The target is a beta-ketoadipate pathway transcriptional regulator of the PcaR/PcaU/PobR family, from Pseudomonadota.

Target sequence: MSDNGVPRKDSYLQSLEKGLAVLECFSAGTVSLSISEIAERTGQDRASARRAILTLTHLGYTRLEGRRYSLTPKSLTLGHRYLSSLPFLPMAQRVIEELADELQETVSIGALDSSDVVFLCRVAPRRFLSVDANVGSRVPAHLHSMGQVLLAHLPAEERVRRVSDLDFHPFTPHSVTDPAVLDQQLEQVTQQGWAFTNQQYEEGYCGIAVALADASNHAVAALNVSFATGQDAYRRATDDVLPRLKLAVRRIQSPRV

Starting nanobody, numbered sequentially along the chain: QVQLVESGGGPVEAGGSLRLSCAASGRTFSIYSMAWFRQAPGKEREFLSVLNFDGGGTSIADSVKGRFTMSRDPAKITVYLQMNGLKPEDTAVYYCAANRYSFFGPQKRASQFSDWGQGTQVTVSS

Predicted structure:
Amino acid sequence: MSDNGVPRKDSYLQSLEKGLAVLECFSAGTVSLSISEIAERTGQDRASARRAILTLTHLGYTRLEGRRYSLTPKSLTLGHRYLSSLPFLPMAQRVIEELADELQETVSIGALDSSDVVFLCRVAPRRFLSVDANVGSRVPAHLHSMGQVLLAHLPAEERVRRVSDLDFHPFTPHSVTDPAVLDQQLEQVTQQGWAFTNQQYEEGYCGIAVALADASNHAVAALNVSFATGQDAYRRATDDVLPRLKLAVRRIQSPRV
Amino acid sequence: QVQLVESGGGPVEAGGSLRLSCAASGRTFSIYSMAWFRQAPGKEREFLSVLNFDGGGTSIADSVKGRFTMSRDPAKITVYLQMNGLKPEDTAVYYCAANRYSFFGPQKRASQFSDWGQGTQVTVSS
Repeated sequence: MSDNGVPRKDSYLQSLEKGLAVLECFSAGTVSLSISEIAERTGQDRASARRAILTLTHLGYTRLEGRRYSLTPKSLTLGHRYLSSLPFLPMAQRVIEELADELQETVSIGALDSSDVVFLCRVAPRRFLSVDANVGSRVPAHLHSMGQVLLAHLPAEERVRRVSDLDFHPFTPHSVTDPAVLDQQLEQVTQQGWAFTNQQYEEGYCGIAVALADASNHAVAALNVSFATGQDAYRRATDDVLPRLKLAVRRIQSPRV
Repeated sequence: QVQLVESGGGPVEAGGSLRLSCAASGRTFSIYSMAWFRQAPGKEREFLSVLNFDGGGTSIADSVKGRFTMSRDPAKITVYLQMNGLKPEDTAVYYCAANRYSFFGPQKRASQFSDWGQGTQVTVSS
């Protein structure tokens, strides 16, 4: 048995892995798939893919129309269960709506998942007039202020593991590509309690983030404001935005029944 | 873990048409967007078009607007570039690119894409 993260062979259910892979192969923009297409996307033989999709259809996660399978709305229940398990999220939604309106900038909540940040909630100012909900979208953790603050709040051993799994592909000329430089940035974040990133993920944009803690004082999510960068971006982030962001975090973490 | 294979390139006479295809394999369910770029000899890669699978958004470069159209097969992770009214200056290697991350703004720079195909040559004769 290898080190952490690799289950013992006698406790590993390959049929579950294959079933989840089949469920996950229904990506955005895919209406329906044949068994052959499912097998190709998952790297499974046809017999394995067939057993998995028939099981998922029996369980109600997929449906068959003709010779093609598609997801049912039941597939949303796992995501809904996760979001419903976050007791801070209803208050956080209201708080970030107010903050986005006050600042006229995009406000987001994200959680760390492996080496990425997954957006849990995102509110854009009205001038963008977007109906796109980016819930479930991912960004590389080390290139986003939410990811840096979440990585910095991990126990040291766990942080080392997460950083070792990062892909340092540069998305902009400003992207951090050296693990030693990232370590220095994360140490600074640990000391100050917030992270600022400038054009690391996307040119023209910057952001500042603080952590959200649960009742056990563990960082479980991060709150971020993103805005267009400029020569005054750091001062605006630290002098104007950060105090409001810290107040927002306190409101979200306050037990109001 | 995403592999991209372009096809449909080749020689074509000026004024003609070609349709390029890009088929993705591997962990294709993780793809957020796919794009077409081209590179003429001695030039940098030029953005042509991008399609976001989650939001349905499409963007196309002004230099080819009206002549090139990007589309996808709704049942597959396969994108197409329909090229009409081809000119000798369209001669280039055409590349397919993919990214699993969403961007707030447009994805028009080559560095914003982490997965690339090998390219397919398009040669437009006069």

All structures and outcomes here are model predictions, and none has been measured experimentally.

## Step 1: N99R+Y101S

N99R+Y101S in the binder produces far looser predicted binding than the incumbent, which for now is the starting design. Both positions lie in CDR3. The binder's Asn99 only grazes target Phe171, whereas its Tyr101 hydrogen-bonds to target Asp116 and nestles against that residue, Arg138, Val139, Pro140, Phe171 and Tyr201.

The variant cannot be placed reliably on the target, so its contacts are unknown. Serine is too short to fill the tyrosine's space, which is a likely cause, though the bulky, charged arginine may also contribute.

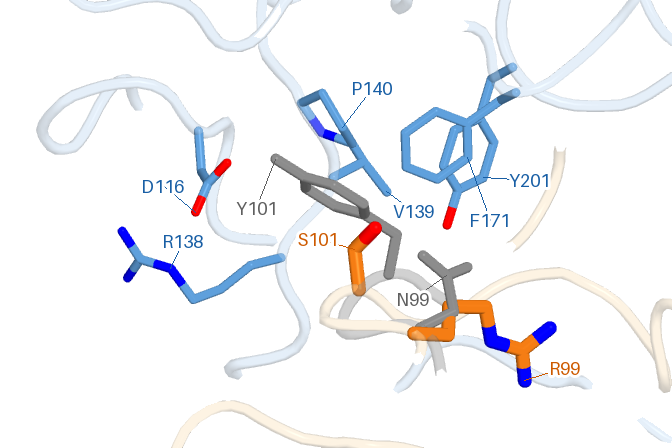
Y101S and N99R near target Asp116, Arg138, Val139, Pro140, Phe171 and Tyr201, with old side chains in gray, new ones in orange and target residues in blue. The close-ups each come from a single predicted structure, whose polar contacts are dashed; the description keeps to bonds found in a majority of the models.

## Step 2: N99G+F104L

Swap in N99G+F104L and the nanobody ends up a much weaker binder in the prediction, with no dependable bound arrangement. In the incumbent, CDR3 residue Phe104 rests against target Arg122 and Tyr205 while its backbone hydrogen-bonds to target Glu202.

Leucine stays hydrophobic but lacks the flat aromatic face that suits arginine and tyrosine neighbours. Glycine at 99 could also make the loop more flexible. The two effects cannot be separated, and neither substitution is kept.

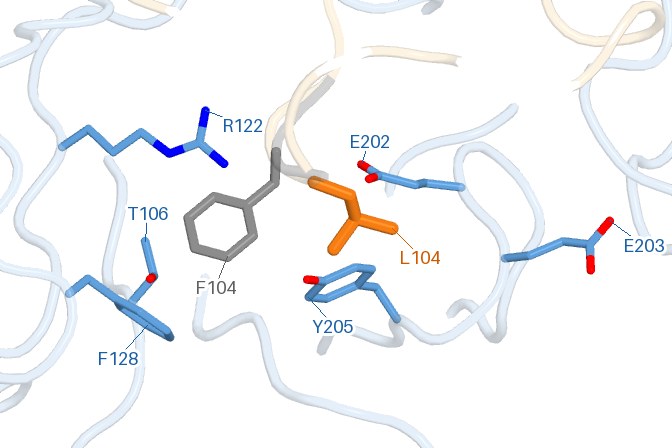
F104L, laid onto the earlier design's pose, with target Thr106, Arg122, Phe128, Glu202, Glu203 and Tyr205.

## Step 3: Y101W+F104L

The computed affinity for Y101W+F104L shows a steep decline from the incumbent, and the model settles on no trustworthy complex. Tryptophan keeps an aromatic ring at binder position 101, but it is larger and lacks the hydroxyl that can pair with target Asp116. It may fit the tyrosine's site poorly. However, F104L is also present in step 2 and could account for both losses, so tryptophan is not tested cleanly.

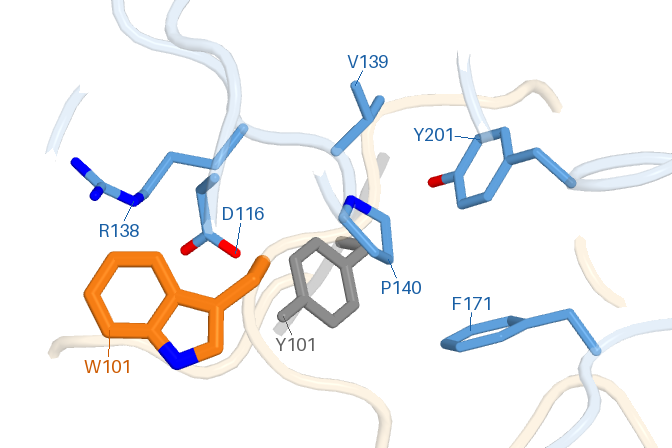
Y101W, laid onto the earlier design's pose, with target Asp116, Arg138, Val139, Pro140, Phe171 and Tyr201.

## Step 4: Y101N+F104P

As a result of Y101N+F104P, a great deal of predicted affinity is lost. Again the binding geometry is uncertain. Asparagine can form hydrogen bonds but cannot cover target Val139, Pro140 and Phe171 as the binder's Tyr101 does. Proline at 104 removes another ring and constrains a stretch of backbone that bonds to target Glu202. Either change could plausibly unseat CDR3.

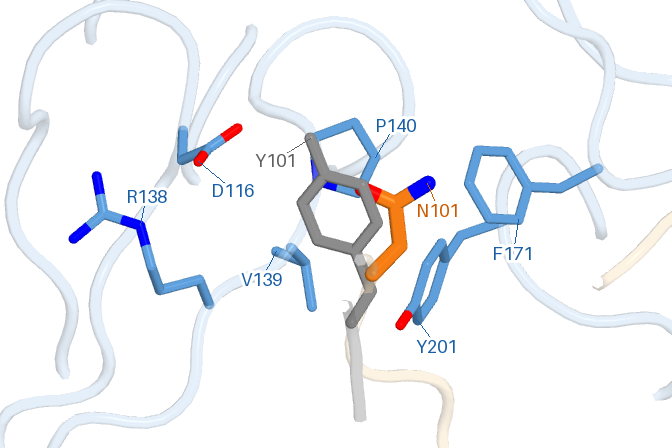
Y101N, laid onto the earlier design's pose, with target Asp116, Arg138, Val139, Pro140, Phe171 and Tyr201.

## Step 5: R109K

Against the target, the R109K variant is predicted to perform far worse than the incumbent. Arg109, in the binder's CDR3, lies along target Glu203 and forms a salt bridge with it. Lysine keeps the positive charge and could in principle do the same, yet the variant yields no convincing complex. The contacts do not explain so large a drop from so mild a substitution. The starting design remains the incumbent.

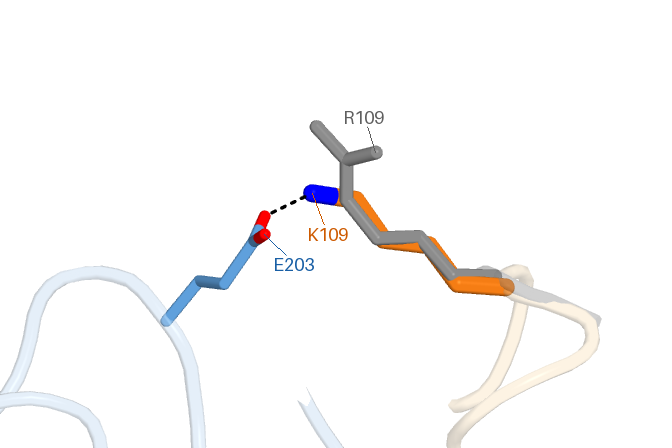
R109K beside target Glu203.

## Step 6: S111P+Q112Y

For S111P+Q112Y, the modelled result is a large loss of binding relative to the incumbent, without a reliable placement. Ser111 in the binder's CDR3 makes a backbone hydrogen bond to target His169, and it both touches target Phe171 and hydrogen-bonds to that residue's backbone. Its neighbour Gln112 only brushes target Phe171 and Glu202.

Proline has neither a hydroxyl nor a backbone NH, so it could disrupt this close polar fit. The pair alone does not reveal what the tyrosine does.

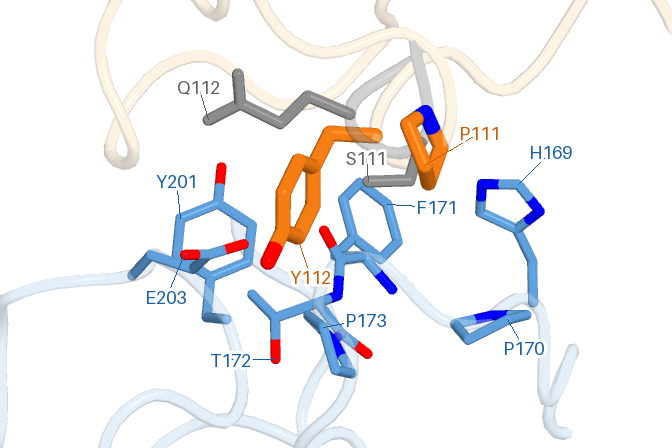
S111P and Q112Y, laid onto the earlier design's pose, with target His169, Pro170, Phe171, Thr172, Pro173, Tyr201 and Glu203.

## Step 7: Q112Y

Q112Y on its own produces tighter predicted binding than the incumbent. Where glutamine made only glancing contact, the binder's Tyr112 lies against target Phe171 and Glu202 and hydrogen-bonds to the backbone of Glu203. A ring tipped with a hydroxyl seems well suited to this mix of aromatic surface and polar backbone.

Elsewhere, binder Arg100 gains a salt bridge with target Asp116 and binder Phe104 reaches target Thr106, while framework Arg72 loses its hydrogen bond to the backbone of target Gly29. The result points to proline as the likely problem in step 6. Q112Y is carried forward.

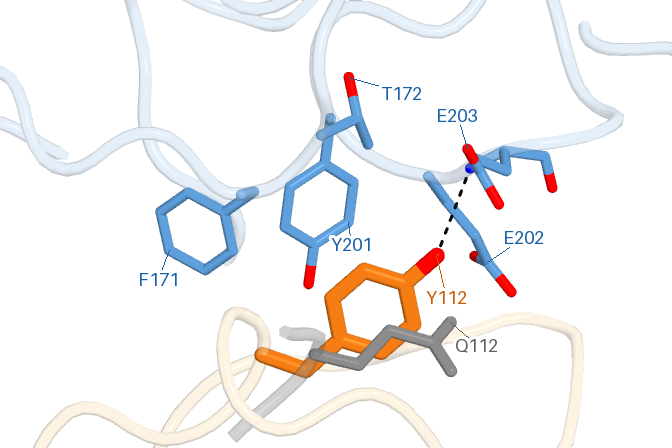
Q112Y with target Phe171, Thr172, Tyr201, Glu202 and Glu203.

## Step 8: G57S+S114T

Swap in G57S+S114T and the design ends up a stronger binder than the incumbent, according to the model. Position 57, in CDR2, has no persistent contact with the target as either glycine or serine. In CDR3, Ser114 also has none, but Thr114 settles against target His169 and Phe171.

Threonine's extra methyl group plausibly bridges a small gap to those rings. That is the visible change, but an indirect effect of Ser57 cannot be excluded. Both substitutions join Q112Y in the new incumbent.

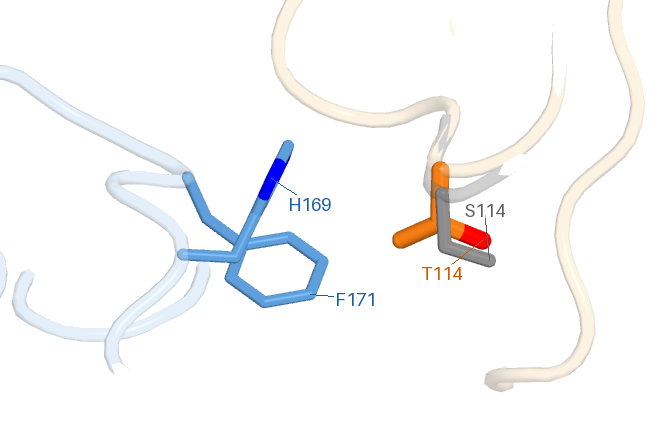
S114T with target His169 and Phe171.

## Step 9: S102G

Predicted affinity with S102G declines from that of the incumbent. Ser102 in the binder's CDR3 uses its backbone to hydrogen-bond with the backbone of target Arg138 and with target Tyr201. Glycine retains both bonds, so the contacts do not account for the loss. One possibility is that its greater flexibility makes the bound loop shape more costly to hold. Serine stays.

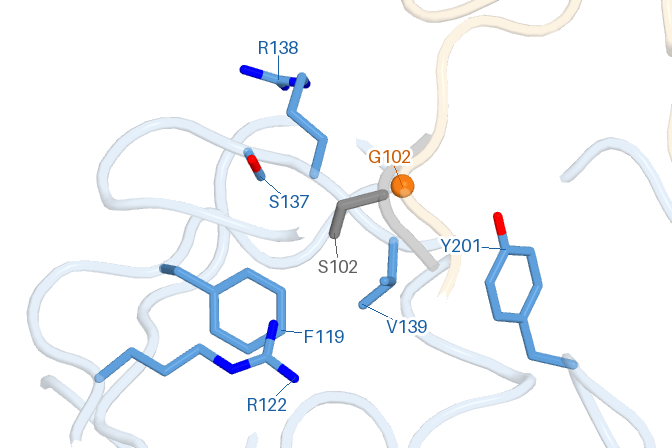
S102G with target Phe119, Arg122, Ser137, Arg138, Val139 and Tyr201.

## Step 10: R109G+Y112Q

As a result of R109G+Y112Q, much of the incumbent's computed affinity is lost. Glycine at binder position 109 gives up the salt bridge to target Glu203 and makes no lasting contact. Glutamine at 112 merely skims target Phe171, without the tyrosine's packing or its bond to the Glu203 backbone.

CDR2 residue Phe53 picks up contact with target Ala28, but this evidently does not compensate. Both substitutions release the same part of the target, and their shares of the loss are unknown.

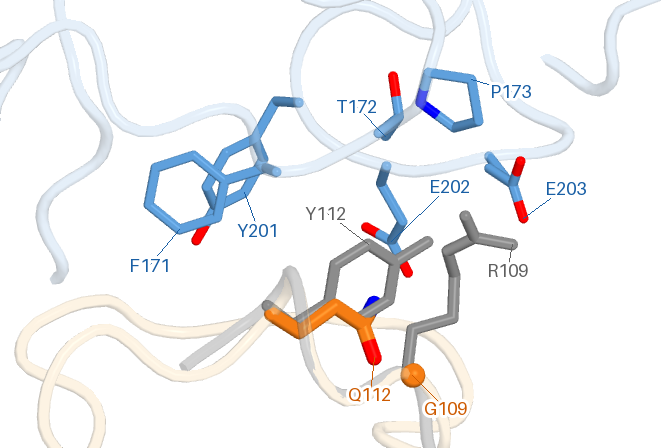
Y112Q and R109G with target Phe171, Thr172, Pro173, Tyr201, Glu202 and Glu203.

## Step 11: Y101H+S102T

Against the target, the Y101H+S102T variant is expected to perform much worse than the incumbent, and its bound position is unresolved. Histidine is a smaller, more polar ring that may not span the site from target Asp116 to Phe171. Threonine adds a branch beside the binder backbone that bonds to target Arg138 and Tyr201, and could crowd it. Every replacement of Tyr101 up to this point accompanies a large loss, though always alongside another substitution.

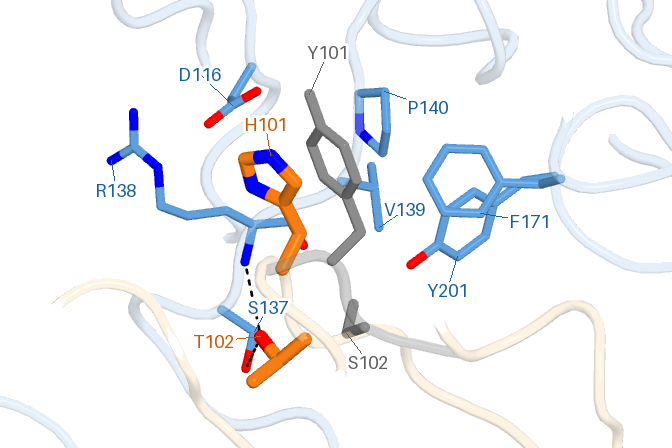
Y101H and S102T with target Asp116, Ser137, Arg138, Val139, Pro140, Phe171 and Tyr201.

## Step 12: R109K

For R109K, now made on an incumbent carrying G57S+Q112Y+S114T, the predicted result is rough parity in binding. The binder's Lys109 preserves both the packing and the salt bridge with target Glu203.

This same substitution causes a large predicted loss in step 5, so its effect depends on the surrounding design. Perhaps the added contacts of Tyr112 and Thr114 steady the loop enough to tolerate lysine. With no gain, the incumbent keeps Arg109.

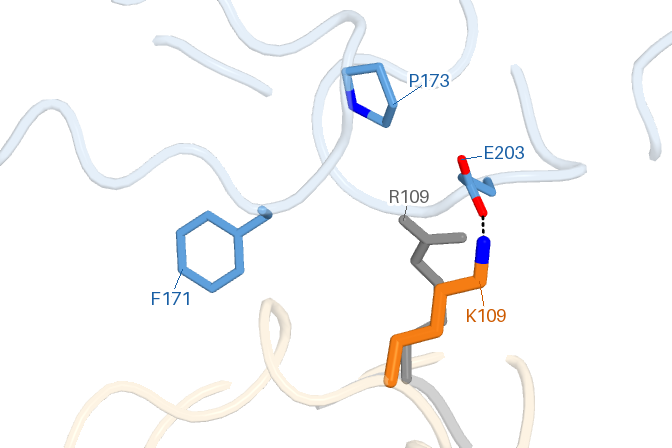
R109K with target Phe171, Pro173 and Glu203.

## Step 13: R100K

R100K in the binder produces about the same modelled binding as the incumbent. Arg100, in CDR3, forms a salt bridge with target Asp116 but also sits near the positive charge of target Arg138. Lysine holds no consistent contact with the target. Losing an attraction and a repulsion together may roughly cancel, or the position may simply contribute little. The substitution is not adopted.

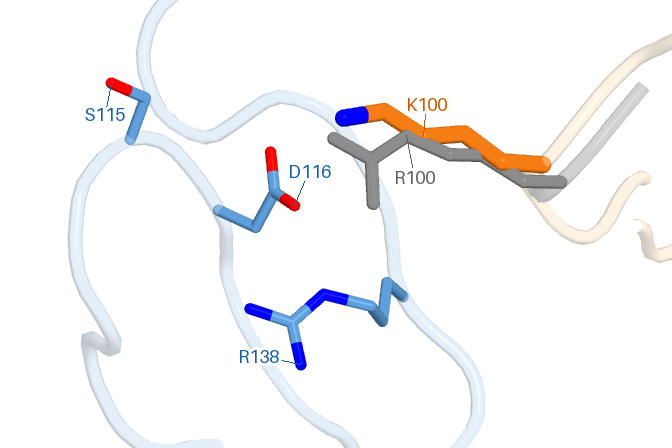
R100K with target Ser115, Asp116 and Arg138.

## Step 14: Y112S

Swap in Y112S and the nanobody ends up a far weaker predicted binder than the incumbent. Serine only just reaches target Phe171, and the contact with Glu202 and the hydrogen bond to the Glu203 backbone disappear. Although serine has a hydroxyl, it lacks the ring that supplies surface and reach. Together with the glutamine results, this suggests that position 112 benefits from tyrosine's size and shape, beyond polarity alone.

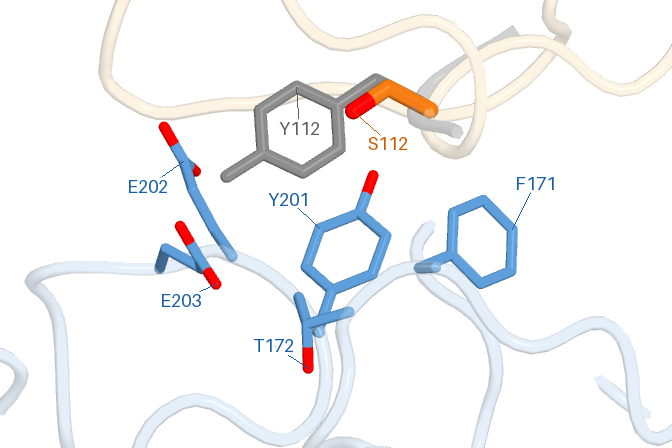
Y112S with target Phe171, Thr172, Tyr201, Glu202 and Glu203.

## The final design

The best design is the incumbent from step 8, carrying G57S+Q112Y+S114T. It is predicted to bind far better than the starting nanobody, and its modelled interface is moderately confident.

Final sequence: QVQLVESGGGPVEAGGSLRLSCAASGRTFSIYSMAWFRQAPGKEREFLSVLNFDGGSTSIADSVKGRFTMSRDPAKITVYLQMNGLKPEDTAVYYCAANRYSFFGPQKRASYFTDWGQGTQVTVSS

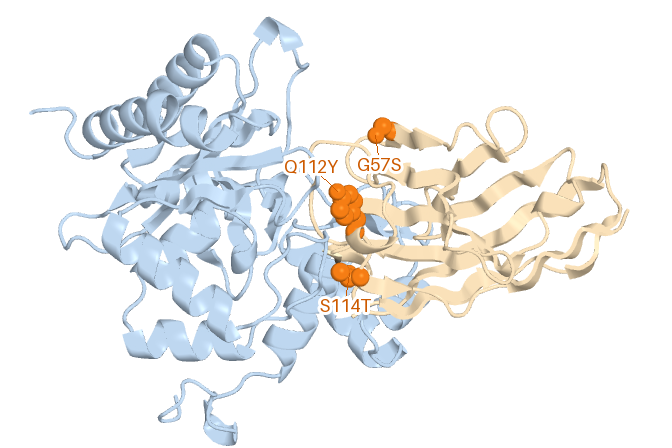
The whole final complex, with the target in pale blue, the binder in pale orange and the side chains that differ from the start as orange spheres.

## What the target wants from a binder

The predictions favor a CDR3 that wraps aromatic side chains around target Phe171 and the Tyr201 to Tyr205 stretch. The clearest preference is tyrosine at binder position 112, the only substitution that helps when made alone. Tyr101, which links target Asp116 to a largely nonpolar patch, and Phe104, against target Thr106, Arg122, Tyr205 and Ser226, also look worth keeping, though that evidence comes from paired substitutions.

Around these rings, the models favor serine at binder positions 102 and 111 for a close hydrogen-bonded fit, and probably threonine at 114 against target His169 and Phe171. Position 109 appears to want a positive charge facing target Glu203, with arginine the safer choice. Position 100 accepts arginine or lysine. The binder's Phe103 and Gly105 in CDR3, Phe29 in CDR1, and framework Arg72 and Ile77 also contact the target, but their preferences are untested.

The predictions argue against shrinking the aromatic anchors, putting glycine at 102 or introducing proline where the loop's backbone bonds to the target. They also caution against assuming that a conservative substitution tolerated in one design will be tolerated in another.